Engineer: What surface does this nanobody cover on its target, an acyltransferase from Bacteroidales?

The target sequence: MKVGLLQIGRHGVGTIDLKKSRTMLEISGTLMVLGKASIGSGSKISIATNAVLTLGDDFLMTGRSSIICQKAISFGEHCLLSWDILIMDTDFHEILNQEDEIINLPKPIHIGTHVWIGCRTTILKGVDIADNTIIAACSTISCNVSKSNVIYGDNGRILKEGVRWLR

The starting nanobody: EVQLVESGGGLVQAGGSLRLSCAASGFTSDVLYDGWYRQAPGKQRVVVASITSGGTTVYANSVKGRFTISRDNAKNTVYLQMNSLKPEDTAVYYCARFYRENGVLRLSWGQGTQVTVSS

Predicted structure:
């Protein structure tokens, strides 16, 4: 694990009691921090053996969020994750077809550069999110969202095009 | 899928140098990053160095100033130059590539190459 550029538990928003909310790290695989990253209190990061979580420079996750990485999850630079977010590249349990084949293996997630993810958003396995996007609060994203400068809502529905956001 | 083949490992005396190569073959569009990782006996696999598609490099503190990652896009090969080797650098070294292939994200690993540094 690379440390020294990673801040944990120092960021808060009005909805999080910093004194009562601890961030927990369960790292059996690799956490790669490519620059500065801040993970607010009440968060959980789990990285399985042989899995890789990559945080681009200027990463901010404000609090009470979970990243569960059993294969690979990568963030570009300048990502802002609000609170109560769940990102997981796994379903945890296997689903078998009639031939006893596993059909839901973990699938990597990529979140591009300069992505703002609204609170209470869930991002599921295999999702690839384009640079310069906004994911509206309370969205579940289970498919790729490939167009930049767009606000996406639930199920990747385009809510508005031709936008940009500022931290 | 990308196939990754490491080479250049071996036995070297402390203070010596090795250059590892990771040749990628197959479909090679939209590389997000390449990396070198190592796993010593009984320990977890840890990152040694990484390089993004844009050329940004990051190194583990234990290898800064001694190891250099580079990429030759024309040869589709990623290198790890290891100088001033120490016995604690002894491990199996793996390369990995995170990339997009026909809209599908993939993380591919090589099979590993042994590096042994004797005192």

Analyst: It covers a patch of strands, including target T30, M32, V52, T54, A72 and H110, and loop residues such as P108 and D128. The binder meets this surface with its three CDR loops and part of its framework. Numbering is sequential along each chain and follows no antibody scheme. All structures and binding changes here are computed rather than measured.

Engineer: The starting design is the current lead for the first round. Which way does the binder substitution L32H shift affinity?

Analyst: Downward, with a large predicted drop. L32 in CDR1 rests against target H110. Histidine puts a more polar ring in place of that aliphatic side chain, which may spoil the fit, but the variant cannot be placed reliably on the target.

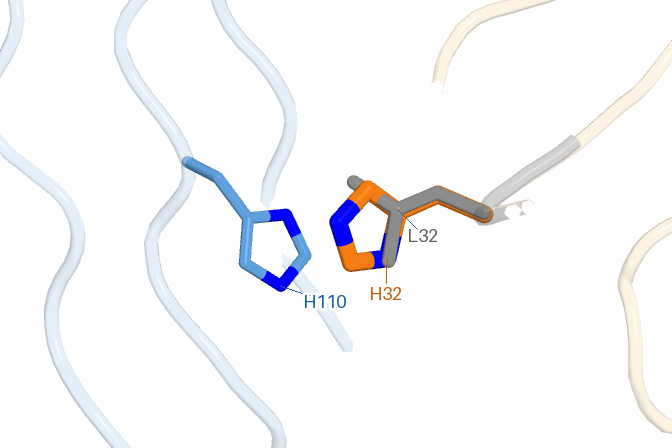
L32H beside target H110, with the old side chain in gray, the new one in orange and the target in blue. Throughout, dashed lines are the polar contacts of just the one model drawn; the text goes by what most predictions agree on, which may be fewer bonds.

Engineer: Could F98M cost the binder some of its grip?

Analyst: Yes, the modelled grip is far looser than the current lead's. F98 in CDR3 lies against target A72, S74, P108 and H110. Methionine is also hydrophobic, but it is flexible and lacks a broad, flat face. No dependable pose emerges, so the need for a ring is an inference.

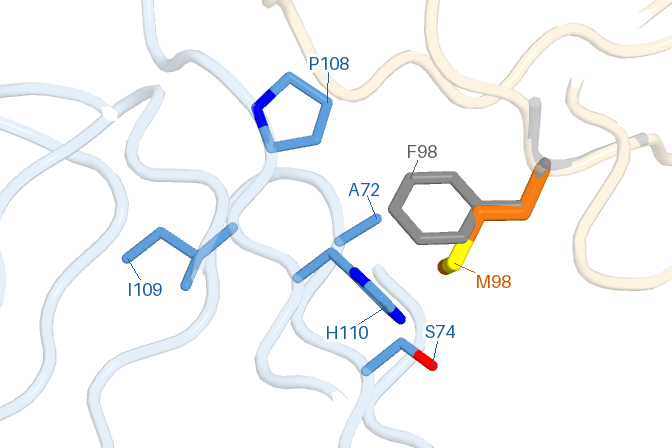
F98M laid onto the earlier design's pose, with target A72, S74, P108 and H110.

Engineer: How does F98D compare with the current lead?

Analyst: It falls far short in predicted affinity, and its placement is uncertain. Aspartate is short and charged. It would probably leave much of the ring's space empty while paying to shed water beside target A72 and P108.

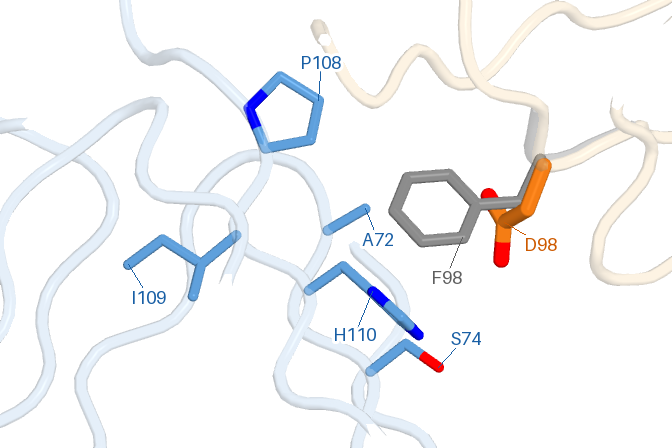
F98D overlaid on the earlier pose, near target A72, S74, P108 and H110.

Engineer: What happens to binding with Y33N?

Analyst: It is predicted to fall sharply. Y33 in CDR1 touches target M32 and T54 and hydrogen-bonds to T54. Asparagine can form hydrogen bonds too, but it may lack the reach and surface to replace tyrosine. Its own contacts remain unresolved.

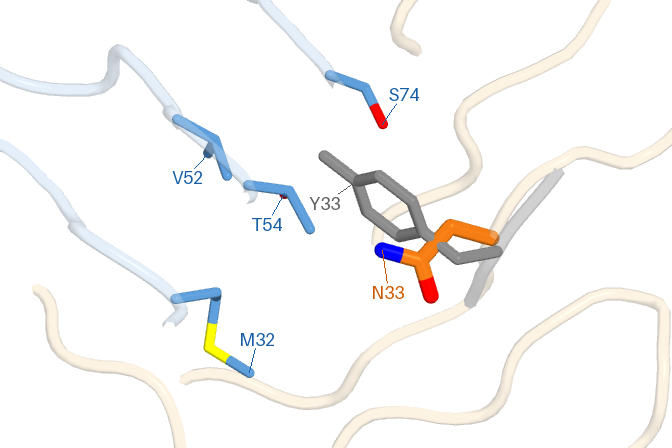
Y33N with target M32, V52, T54 and S74.

Engineer: Predict the direction in which L107I moves affinity.

Analyst: Steeply downward, by the prediction. L107 in CDR3 sits against target V52 and A72. Isoleucine has the same size and similar hydrophobicity but branches closer to the backbone, which could disturb the packing or the loop's shape. Without a trustworthy pose, the contacts do not explain so large a loss.

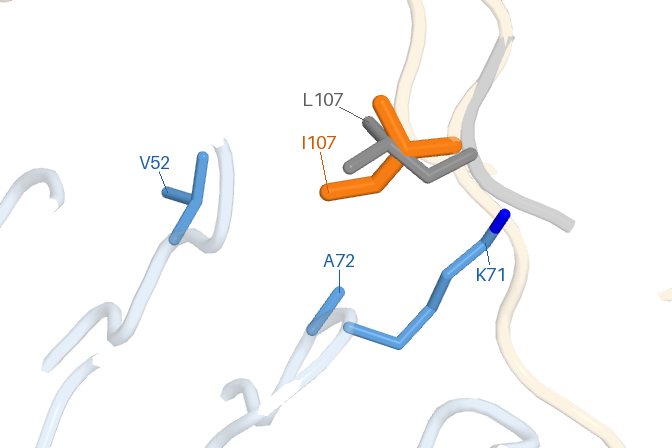
L107I laid onto the earlier pose, beside target V52, K71 and A72.

Engineer: Could L105M loosen the binder's hold?

Analyst: Yes, the computed hold is much weaker. L105 in CDR3 nestles among target P108, I109, H110 and D128. The variant has no clear binding arrangement, but leucine's compact, forked end plausibly fills this site better than a longer, unbranched chain.

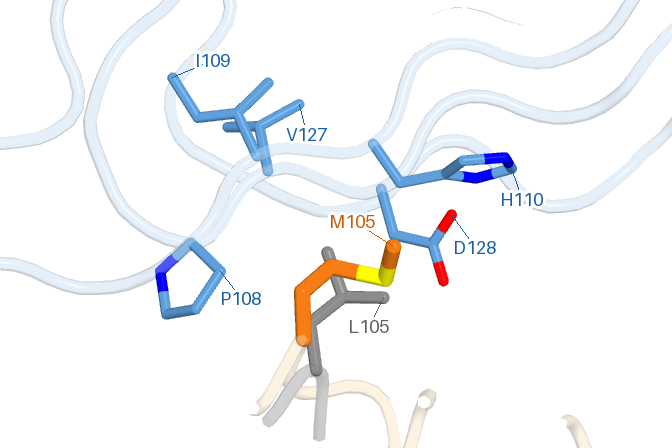
L105M superimposed on the earlier pose, among target P108, I109, H110, V127 and D128.

Engineer: Where does L105K stand against the current lead?

Analyst: Far below it in expected affinity. Lysine could in principle pair with target D128, but there is no reliable structure to support that. It may instead lose leucine's close fit and bring a charge against the nonpolar target residues P108 and I109.

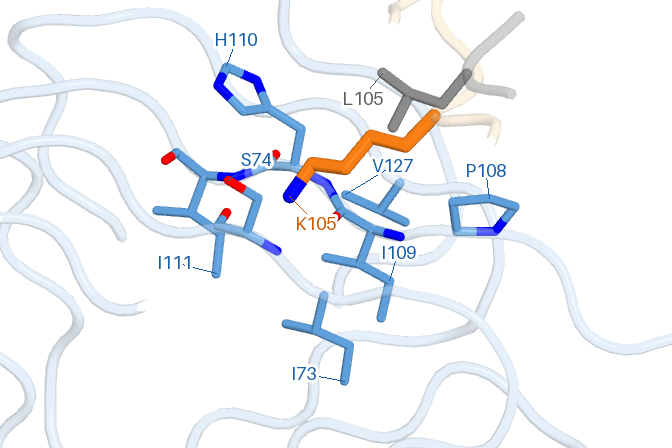
L105K laid onto the earlier pose, with target residues including P108, I109, H110 and V127.

Engineer: What does R100T do to binding?

Analyst: Predicted binding goes down a long way. R100 in CDR3 hydrogen-bonds to target H110 and lies against D128, forming a salt bridge with it. Threonine is neutral and probably too short to reach those partners, though the variant's position is in doubt.

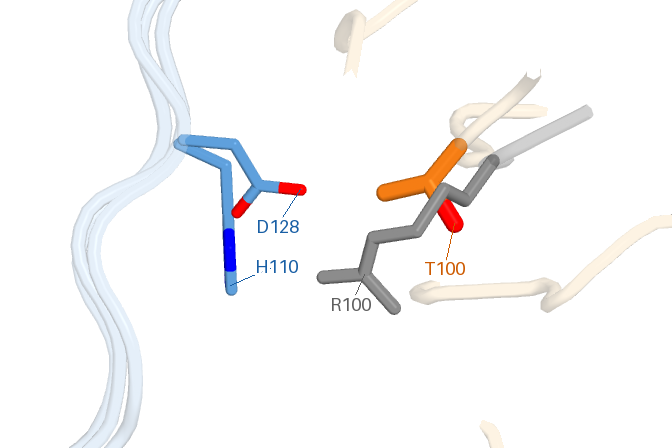
R100T overlaid on the earlier pose, with target H110 and D128.

Engineer: In which direction does L105Q shift affinity?

Analyst: Affinity is expected to drop heavily, and no convincing complex emerges. Glutamine brings a polar amide to leucine's place beside target P108 and I109. Nonpolar, charged and neutral polar replacements all fare badly here, which suggests that shape matters beyond polarity alone.

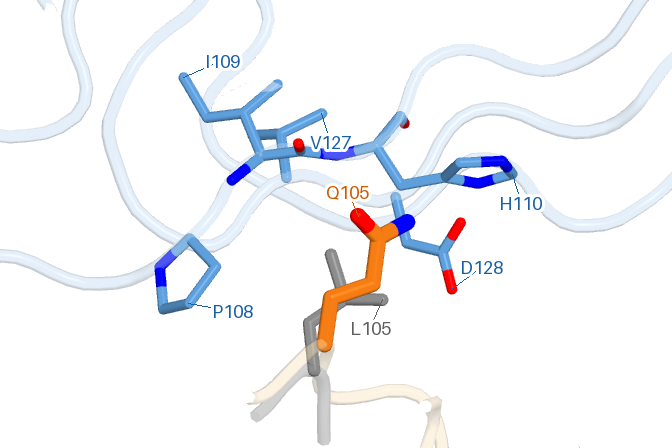
L105Q set onto the earlier pose, among target P108, I109, H110, V127 and D128.

Engineer: Might S50K cost the binder some grip?

Analyst: Yes, a great deal in the model. Binder S50 in CDR2 is a small residue in contact with target M32. A long, charged lysine could crowd that hydrophobic neighbour, although its actual contacts cannot be assigned.

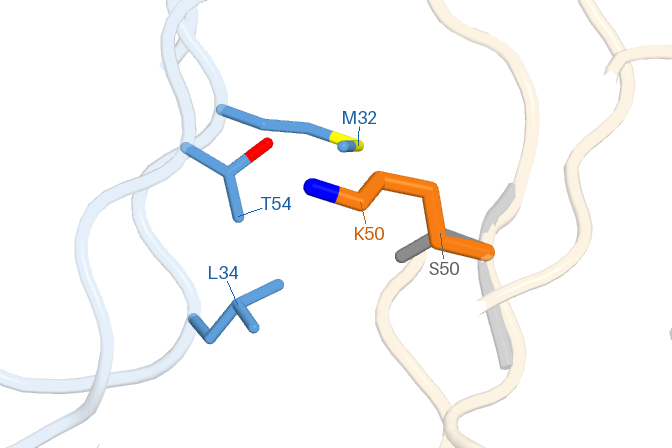
S50K laid onto the earlier pose, near target M32, L34 and T54.

Engineer: How does F98W measure up to the current lead?

Analyst: Its computed affinity is far lower, and its pose is unsettled. Tryptophan keeps an aromatic face, so aromaticity alone is apparently insufficient. Its larger ring system may not fit where phenylalanine lies between target A72, S74, P108 and H110.

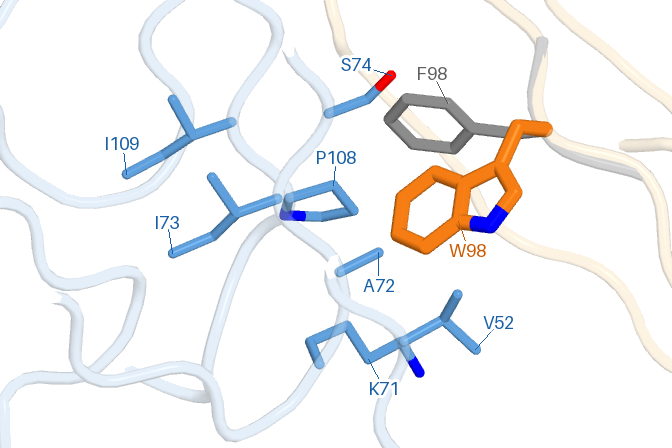
F98W superimposed on the earlier pose, with target residues including V52, A72, S74 and P108.

Engineer: What happens to binding in the R100N variant?

Analyst: It is predicted to go down, though less severely than with threonine. Asparagine cannot keep the salt bridge to target D128 and may not reach H110. Neither variant is placed with confidence, so the contacts do not explain the difference. The starting design remains the current lead.

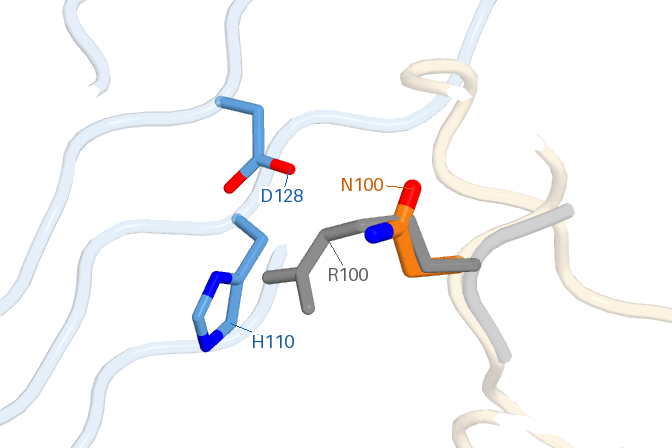
R100N overlaid on the earlier pose, beside target H110 and D128.

Engineer: Which way does Y33W move affinity?

Analyst: Upward, with a large predicted gain. Tyrosine at this CDR1 position contacts target M32 and T54, whereas tryptophan contacts M32 and V52 and gives up the hydrogen bond to T54. A broader ring over these hydrophobic residues seems to be worth more than that bond, which also fits the loss with the small, polar asparagine. Y33W is carried forward in the current lead.

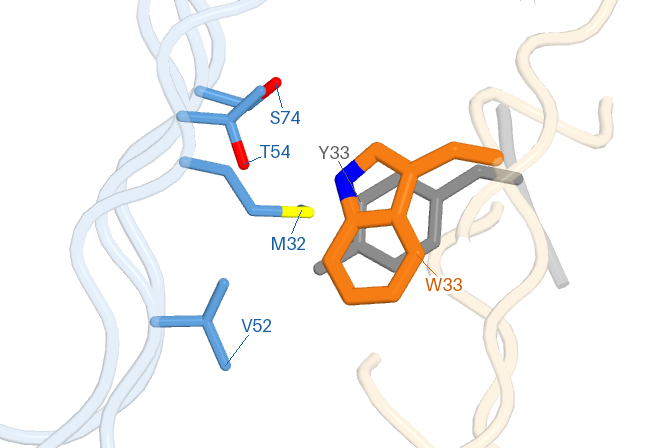
Y33W with target M32, V52, T54 and S74.

Engineer: Could adding R106D weaken that design's grip?

Analyst: No, the modelled grip tightens. R106 in CDR3 only grazes target P108, while aspartate forms a salt bridge with target K71. Reversing the charge probably helps by giving a little-used position a complementary partner. The current lead now carries Y33W and R106D.

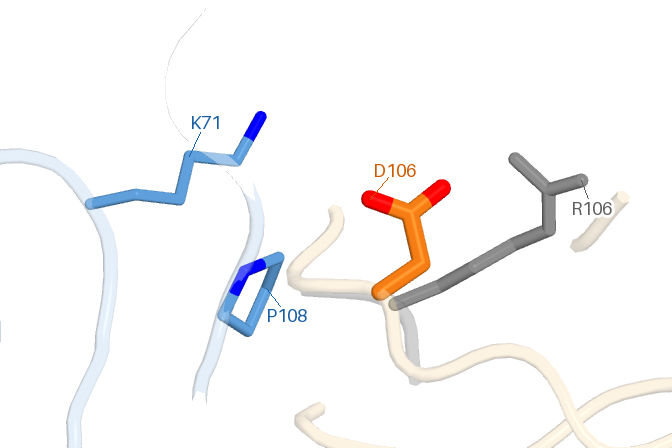
R106D with target K71 and P108.

Engineer: How does L105W compare with this current lead?

Analyst: It falls far short in predicted affinity. Tryptophan touches target H110 and D128 and hydrogen-bonds to both, but loses leucine's contacts with P108 and I109.

The interface also shifts elsewhere. Binder W33 gains a hydrogen bond to target T54, binder T52 meets target L34, and binder W109 meets target N50. Meanwhile binder L32, Y37 and V58 lose their respective contacts with target H110, V52 and L34. The bulky ring appears to reseat the binder, and the new bonds seem not to repay the lost packing. Leucine stays.

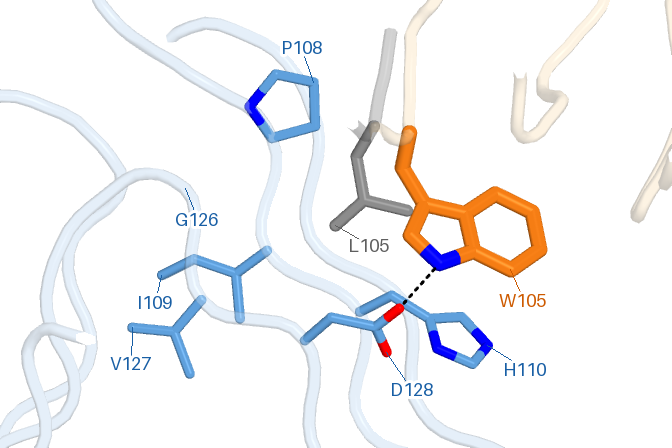
L105W among target P108, I109, H110, G126, V127 and D128.

Engineer: What happens to binding in a round with F98R?

Analyst: It is expected to drop far below that of the current lead, with no reliable pose. Arginine has a flat end, but it is long and charged, probably a poor match for the surface around target A72 and P108. Together with methionine, aspartate and tryptophan, it suggests that this site prefers phenylalanine's particular size, shape and nonpolar character.

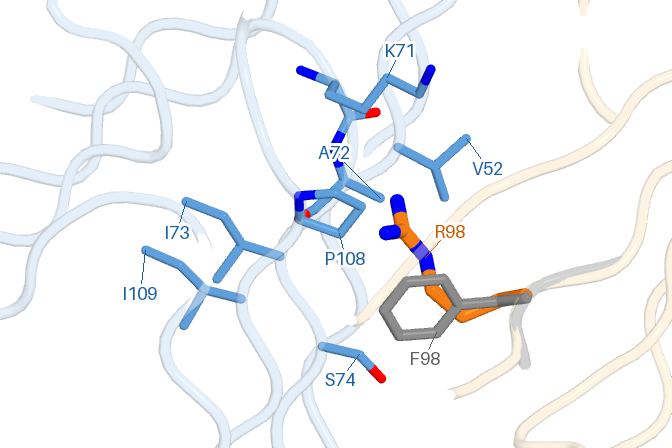
F98R laid onto the earlier pose, with target residues including K71, A72, S74 and P108.

Engineer: Which design is best overall?

Analyst: The one carrying Y33W and R106D. It is predicted to bind far better than the start, and its interface is modelled with confidence.

Its sequence: EVQLVESGGGLVQAGGSLRLSCAASGFTSDVLWDGWYRQAPGKQRVVVASITSGGTTVYANSVKGRFTISRDNAKNTVYLQMNSLKPEDTAVYYCARFYRENGVLDLSWGQGTQVTVSS

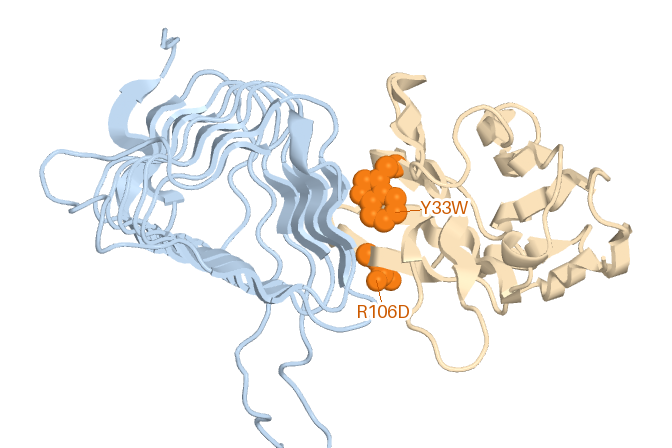
The whole final complex, with the target in pale blue, the binder in pale orange and the side chains from Y33W and R106D as orange spheres.

Engineer: What does this target want from a binder?

Analyst: The predictions favor closely fitted hydrophobic side chains supported by complementary charges. In CDR3, that means F98 against target A72, S74, P108 and H110, L105 against target P108, I109, H110 and D128, and L107 against target A72. In CDR1, they favor leucine at 32 beside target H110 and a broad tryptophan at 33, whose contact in the final model is target V52. In CDR2, the small S50 is preferred to lysine beside target M32.

For charge, they favor the long, positive R100 reaching target D128 and H110, and the negative D106 opposite target K71. Binder Y37, V47, V58 and the backbone of G103 also make contact, and binder K64 sits near the like charge of target K2, but no round tests those positions.

The predictions argue against shortening and neutralizing binder R100, putting polar or charged groups at the hydrophobic contacts, and assuming that a similar side chain will fit, as with L107I or L105M. Added bulk depends on the site: tryptophan is favored at binder position 33 and strongly disfavored at 98 and 105.